# Mutating a minibinder against glutathione S-transferase GST-6.0

The target is glutathione S-transferase GST-6.0 from Gammaproteobacteria.

Target sequence: MKLYFTPGACSVSPHIVLEELGLAHELEQVDLQAKRTVSGENYLDVTQKGYIPALKLDNGHILTEGIVIAQYLADLKPEANLIPASGEERYQLQSLMVYISTELHKGMGPLFNPAITPEERDKVIAGLAKRFQWIADQIGDRDFAFGDHFTIADAYLFTILNWTNFLEVDMSAYPVLQAYMQRHVERPSVQAALKAEGLI

Starting binder sequence: MDEKQRILKEIKAELLREGRISERSQRLLRKIAREGATSPPYMAMVVRLLRLLYKKDPSSADFIKEVVRIMRENGYDVSFEDIQN

In silico complex, binder last:
Amino acid sequence: MKLYFTPGACSVSPHIVLEELGLAHELEQVDLQAKRTVSGENYLDVTQKGYIPALKLDNGHILTEGIVIAQYLADLKPEANLIPASGEERYQLQSLMVYISTELHKGMGPLFNPAITPEERDKVIAGLAKRFQWIADQIGDRDFAFGDHFTIADAYLFTILNWTNFLEVDMSAYPVLQAYMQRHVERPSVQAALKAEGLI
Amino acid sequence: MDEKQRILKEIKAELLREGRISERSQRLLRKIAREGATSPPYMAMVVRLLRLLYKKDPSSADFIKEVVRIMRENGYDVSFEDIQN
């Protein structure tokens, strides 16, 4: 399998899942502005959407959408329990994954725009407040975003929340999330993914 | 916290304290921009620092244009006009 990624972007989430599961994989860096890979591929030939992440499967097919990629990878090793195998709990995890994607990931997107004004930035951060509080309340005094062990929800949530350190978003109102981020950055799979991306 | 993050935070602290940055901090910032992967979180952090630098010390405009050019050469879509915001 080959993961198409950009260092530190949302592709860190499926990269953590690959490392957590010990799955054999290749990494291909994408220059998102040029729409080319470091090895010289036209990225639009890999996926017409032009986004990362993308996963090239062993059969040569391309799977896109980070939350779908994470579920696919987790299902390759069900004994690792990174996703419930079936039943209502599986849908509850998927619901959380969609929330992270639509409310947190997309909600933080404007903060990466170099043209954002201070006023626009303040409005974006204010709009994230109840979403940060909601996810903090879901974690509560537990160590993980879903249930009592590490899942693909943690790979994704850590990736997104870690951006607050680079974007200089004040998280002092959410001590649960601060502790959560600090706890998960120490995880071996997180360390391995960040190291392989040249970020540590 | 990794080394690049720590250096950028130290440069920001210097800027807030002194209203300008040293030649050493300028060299480090150029190095981070030059050697940085096309990593959106790091480049967003650099953009925020450059905006603060321009606001505190507008005489740094030529240095800022140099860093923006380096970032563009590394594939990051940013302009000096974005920094002036």

Nothing here is measured in a lab: every structure and every effect is a computational prediction.

## 1. Glutamine in place of Thr38

According to the structural model, glutamine in place of the binder's Thr38 increases binding to the target. In this loop, threonine hydrogen-bonds to the target's Gln29, whereas glutamine rests against Asp31 on the same strand. A longer side chain may reach this surface more comfortably. The mutant becomes the baseline, the design against which the next is judged.

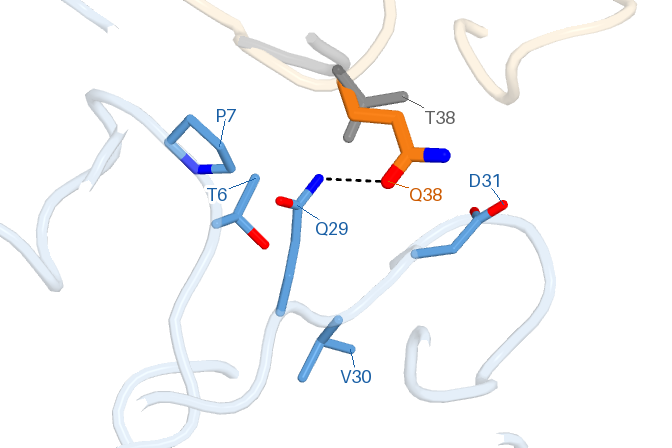
Glutamine (orange) in place of Thr38 (gray), with target residues including Gln29 and Asp31 in blue. Here and below, any dashes link polar atoms that lie close in one sampled model; the discussion ignores those that don't recur across predictions.

## 2. Isoleucine in place of Pro40

The mutant with isoleucine in place of Pro40 shows reduced predicted binding. Both residues, in helix 3, touch the target's Thr6 and Phe112, and isoleucine adds a backbone hydrogen bond with its Pro7. However, binder Ser39 loses its own bond to Pro7, and binder Pro41 parts from target Phe112 and Trp163. Proline's rigid ring probably holds these neighbors in position, and the baseline keeps it.

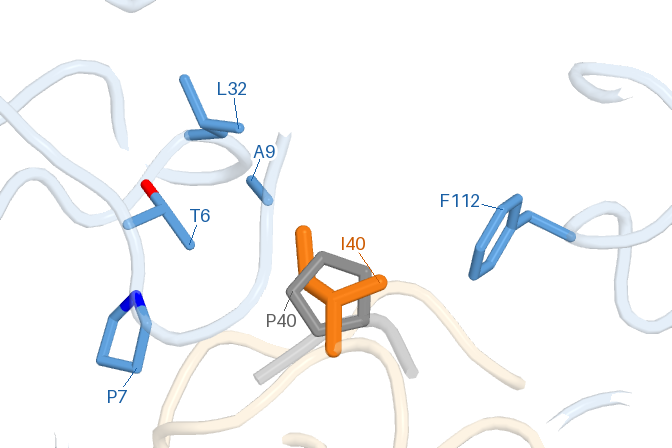
Isoleucine in place of Pro40, near target Thr6, Pro7 and Phe112.

## 3. Tyrosine in place of Met45

Per the model, tyrosine in place of Met45 probably leaves recognition of the target intact. This helix 3 methionine lies against target Phe166. Tyrosine preserves that contact and also reaches target Glu168, to no evident benefit. Either side chain seems to offer the phenyl ring enough nonpolar surface. Methionine stays.

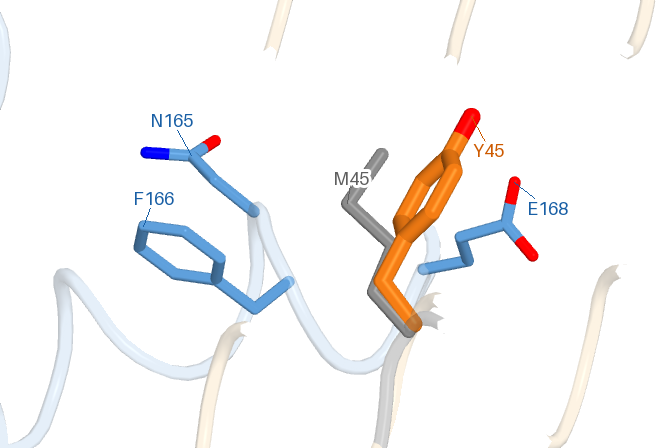
Tyrosine in place of Met45, near target Phe166 and Glu168.

## 4. Tyrosine in place of Gln38

In this binder, tyrosine in place of Gln38 does not appreciably alter predicted binding. The loop residue trades contact with target Asp31 for contact with target Pro7 and Gln29. This suggests that Asp31 is not an essential partner, and that a side chain larger than threonine can settle here in more than one way. The baseline retains glutamine.

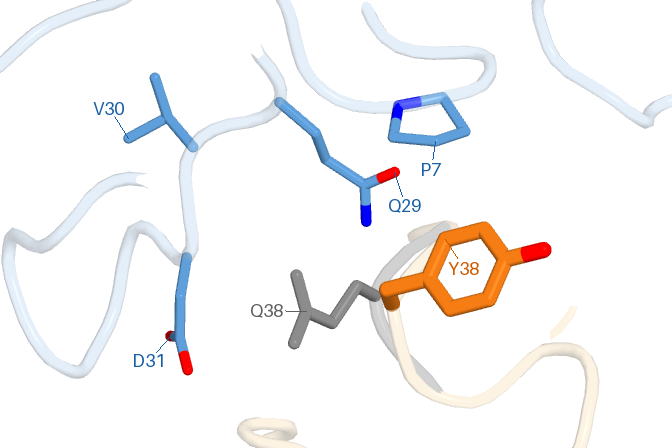
Tyrosine in place of Gln38, near target Pro7, Gln29 and Asp31.

## 5. Glutamine in place of Asn85

With glutamine in place of Asn85, computed binding is flat against the baseline. Asparagine, the binder's C-terminal residue, hydrogen-bonds to the backbone of target Ala115. Glutamine carries the same amide one carbon farther out and only grazes the target's Ala115, Thr117 and Pro118. A bond at a chain end, where motion and water compete with it, may be worth little. The mutation is not kept.

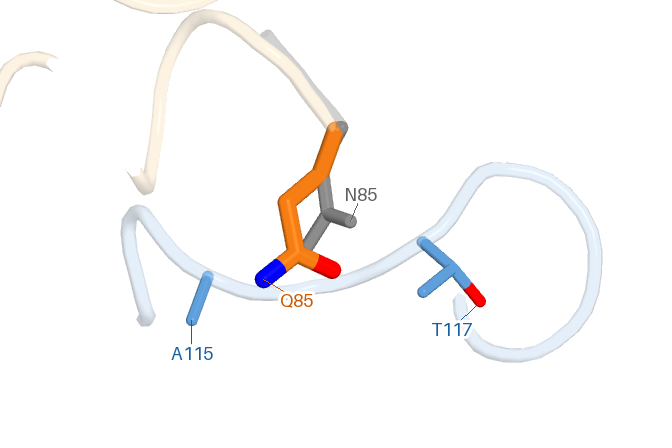
Glutamine in place of Asn85, near target Ala115 and Thr117.

## 6. Leucine in place of Arg51

My read of the prediction for leucine in place of Arg51 is probably no real difference in affinity. From helix 3, arginine donates hydrogen bonds to the backbone of target Pro114 and Ile116, while leucine makes no lasting contact. Perhaps those bonds only just repay the cost of immobilizing arginine and stripping water from it. Arginine remains in the baseline.

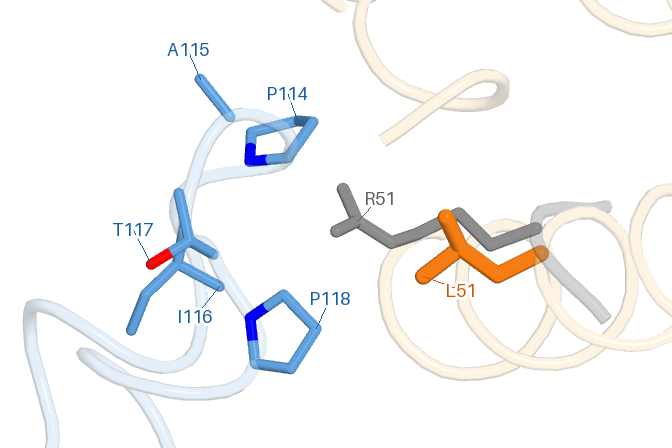
Leucine in place of Arg51, near target Pro114 and Ile116.

## 7. Tyrosine in place of Pro41

According to the structural model, tyrosine in place of Pro41 greatly decreases binding. This helix 3 proline nestles among the target's Gly8, Phe112, Trp163 and Phe166, and its compact ring suits such aromatic surroundings. The mutant cannot be placed reliably on the target, so its contacts are unknown. Tyrosine is plausibly too bulky, and losing proline may also loosen the backbone. Proline stays.

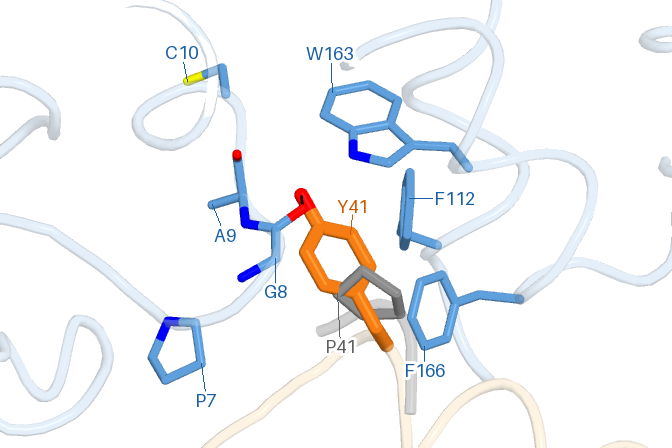
Tyrosine in place of Pro41, near target Gly8, Phe112, Trp163 and Phe166.

## 8. Phenylalanine in place of Ser39

The mutant with phenylalanine in place of Ser39 shows sharply reduced predicted binding. Serine, in the loop before helix 3, touches target Pro7 and hydrogen-bonds to its backbone. Phenylalanine contacts Pro7 and target Leu199 but loses that bond.

Elsewhere, binder Pro41 leaves target Trp163, binder Tyr42 loses its bond to the backbone of Leu199, and binder Arg48 no longer presses against target Glu168. The large ring seems to push helix 3 out of position. The baseline is unchanged.

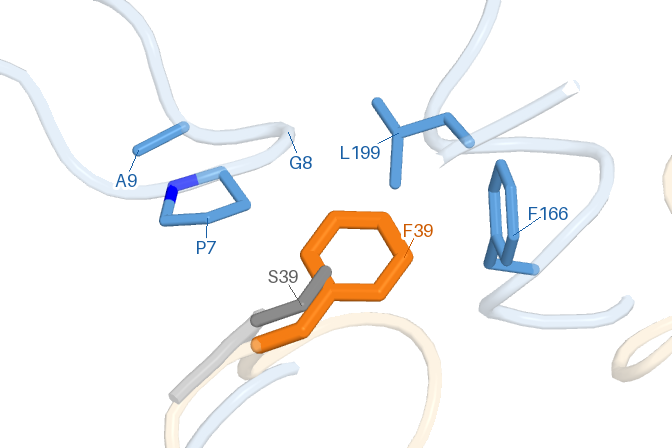
Phenylalanine in place of Ser39, near target Pro7 and Leu199.

## 9. Aspartate in place of Ser39

Per the model, aspartate in place of Ser39 probably impairs recognition of the target severely. No trustworthy arrangement of the complex emerges, so we can only reason from chemistry. Serine's hydroxyl can donate a hydrogen bond to the carbonyl of target Pro7, whereas a carboxylate would repel that oxygen. Aspartate and phenylalanine differ widely in size, yet neither side chain is a donor, which may be their shared problem. Serine is retained.

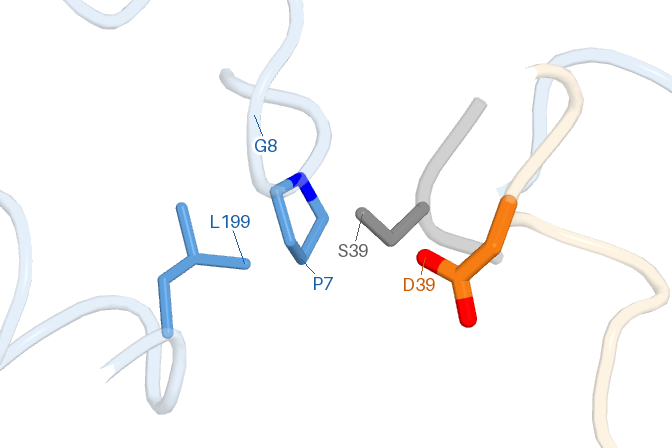
Aspartate in place of Ser39, near target Pro7, Gly8 and Leu199.

## 10. Tyrosine in place of Gln5

In this binder, tyrosine in place of Gln5 boosts predicted binding. Glutamine, in helix 1, touches only target Phe166, while tyrosine covers both Phe166 and the adjacent Asn165. Binder Lys4 also gains a hydrogen bond to the backbone of target Gly198. The broad aromatic ring likely seats helix 1 more snugly. This mutant, carrying Tyr5 and Gln38, becomes the baseline.

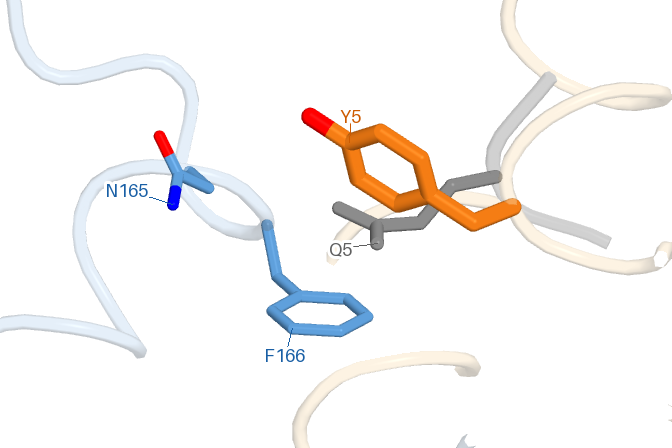
Tyrosine in place of Gln5, near target Asn165 and Phe166.

## 11. Methionine in place of Pro41

With methionine in place of Pro41, computed binding falls far below the baseline. Methionine keeps proline's contacts with target Gly8, Phe112 and Phe166 but misses Trp163. Binder Lys4, Ser39 and Pro40 also lose, respectively, the bond to target Gly198 and the packing against target Pro7 and Thr6. Being nonpolar is apparently not enough, which points to proline's shape and stiffness. The mutation is dropped.

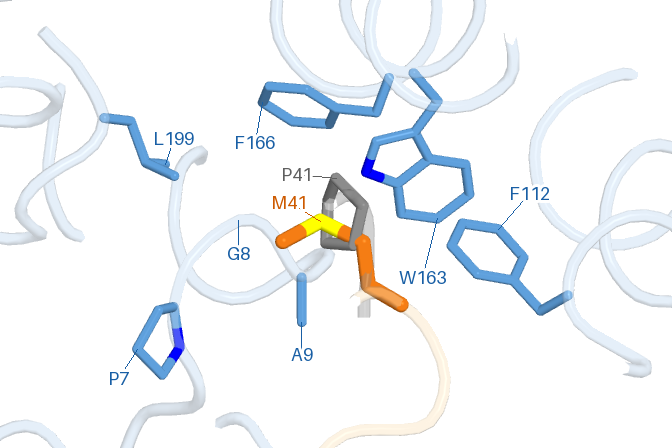
Methionine in place of Pro41, near target Gly8, Phe112, Trp163 and Phe166.

## 12. Phenylalanine in place of Asp82

I read the prediction for phenylalanine in place of Asp82 as a probable loss in affinity. At this helix 5 position, both side chains lie against target Pro114 and Ala115. One might expect those nonpolar partners to welcome phenylalanine, and the contacts do not explain the loss. Aspartate stays.

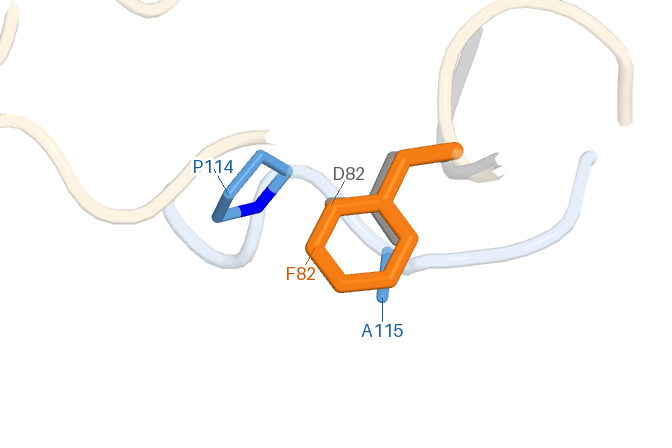
Phenylalanine in place of Asp82, near target Pro114 and Ala115.

## 13. Lysine in place of Arg51

According to the structural model, lysine in place of Arg51 increases binding. Like arginine, lysine hydrogen-bonds to the backbone of target Pro114 and Ile116. In addition, binder Asp2 now touches target Leu199, and binder Asn85 touches target Thr117. Since leucine matches arginine without these bonds, geometry may decide their value, with lysine's smaller charged tip fitting the loop more easily. Lys51 joins Tyr5 and Gln38 in the baseline.

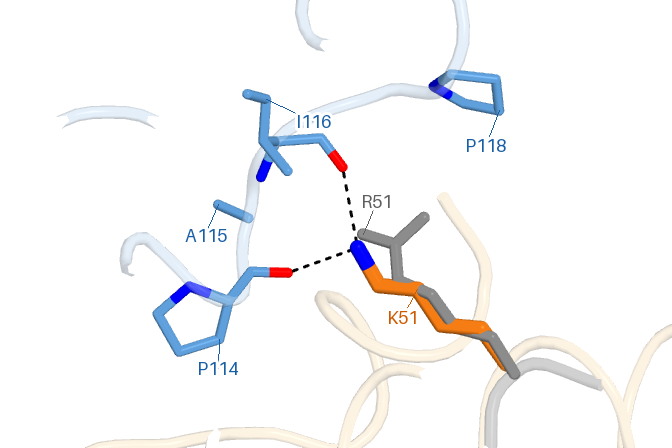
Lysine in place of Arg51, near target Pro114 and Ile116.

## 14. Glutamate in place of Pro41

The mutant with glutamate in place of Pro41 shows reduced predicted binding. In the current baseline, proline touches target Gly8, Phe112 and Phe166, so its earlier contact with Trp163 appears dispensable. Glutamate loses Phe112, and binder Lys4 loses its bond to target Gly198. A flexible, charged side chain is probably a poor substitute for a rigid ring in this aromatic hollow. The baseline keeps proline.

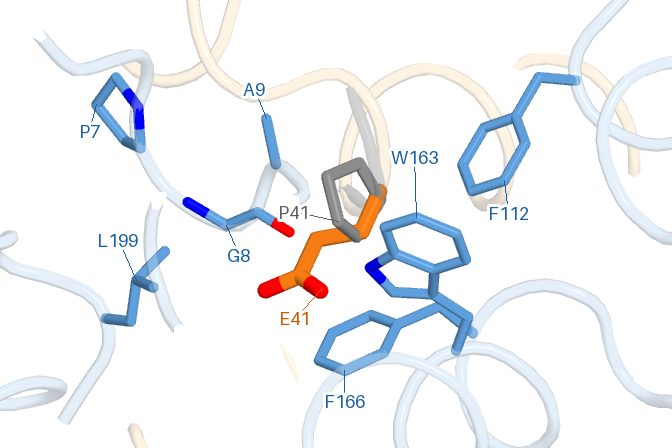
Glutamate in place of Pro41, near target Gly8, Phe112 and Phe166.

## 15. Isoleucine in place of Lys51

Per the model, isoleucine in place of Lys51 probably impairs recognition of the target. Its side chain cannot bond to the backbone of target Pro114 and Ile116, and finds no other stable partner. Binder Arg48 also loses its bond and packing with target Leu167, and binder Asn85 its bond to target Ala115. This is compatible with the neutral leucine result, because leucine is compared with arginine and isoleucine with the more favorable lysine. Lysine stays.

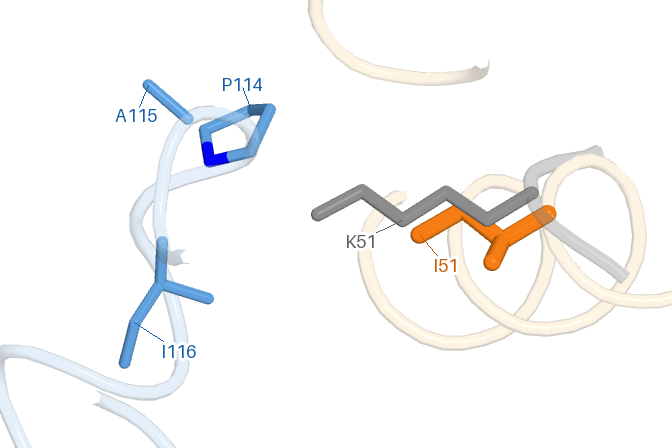
Isoleucine in place of Lys51, near target Pro114, Ala115 and Ile116.

## What the target wants from a binder

The best design overall has tyrosine in place of Gln5, glutamine in place of Thr38 and lysine in place of Arg51. It ranks far above the start in predicted binding, and its interface is modelled with confidence.

Final binder sequence: MDEKYRILKEIKAELLREGRISERSQRLLRKIAREGAQSPPYMAMVVRLLKLLYKKDPSSADFIKEVVRIMRENGYDVSFEDIQN

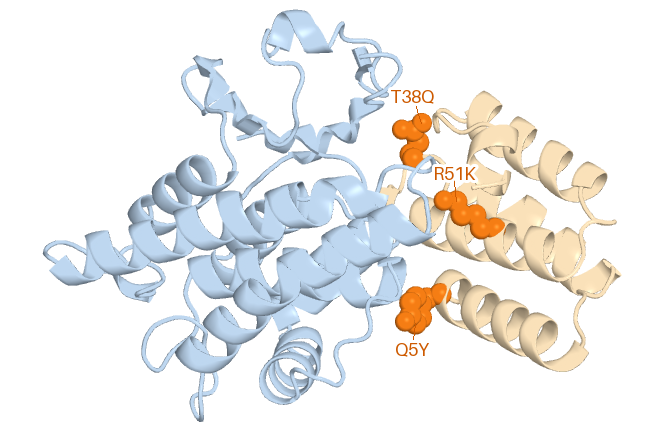
The final complex, with the target pale blue, the binder pale orange and the side chains that differ from the start as orange spheres.

Above all, the predictions favor preserving binder positions 39 to 41. They prefer a small hydrogen-bond donor at 39 for the backbone of target Pro7, followed by two prolines against the target's Thr6, Gly8, Phe112 and Phe166.

Around this core, they favor an aromatic ring at binder position 5 beside target Asn165 and Phe166, glutamine or tyrosine at 38, and lysine at 51 for the backbone of target Pro114 and Ile116. Methionine and tyrosine serve about equally at 45, as do asparagine and glutamine at 85. Binder Tyr42 contacts target Phe166 and Leu199, and binder Lys12 and Arg48 form salt bridges with target Glu168, though no mutant tests their importance.

The predictions argue against replacing either proline, against a bulky or acidic side chain at 39, and against trading Asp82 for phenylalanine or Lys51 for isoleucine. In general, they disfavor mutations that disturb the contacts of other binder residues, even when the new side chain gains one of its own.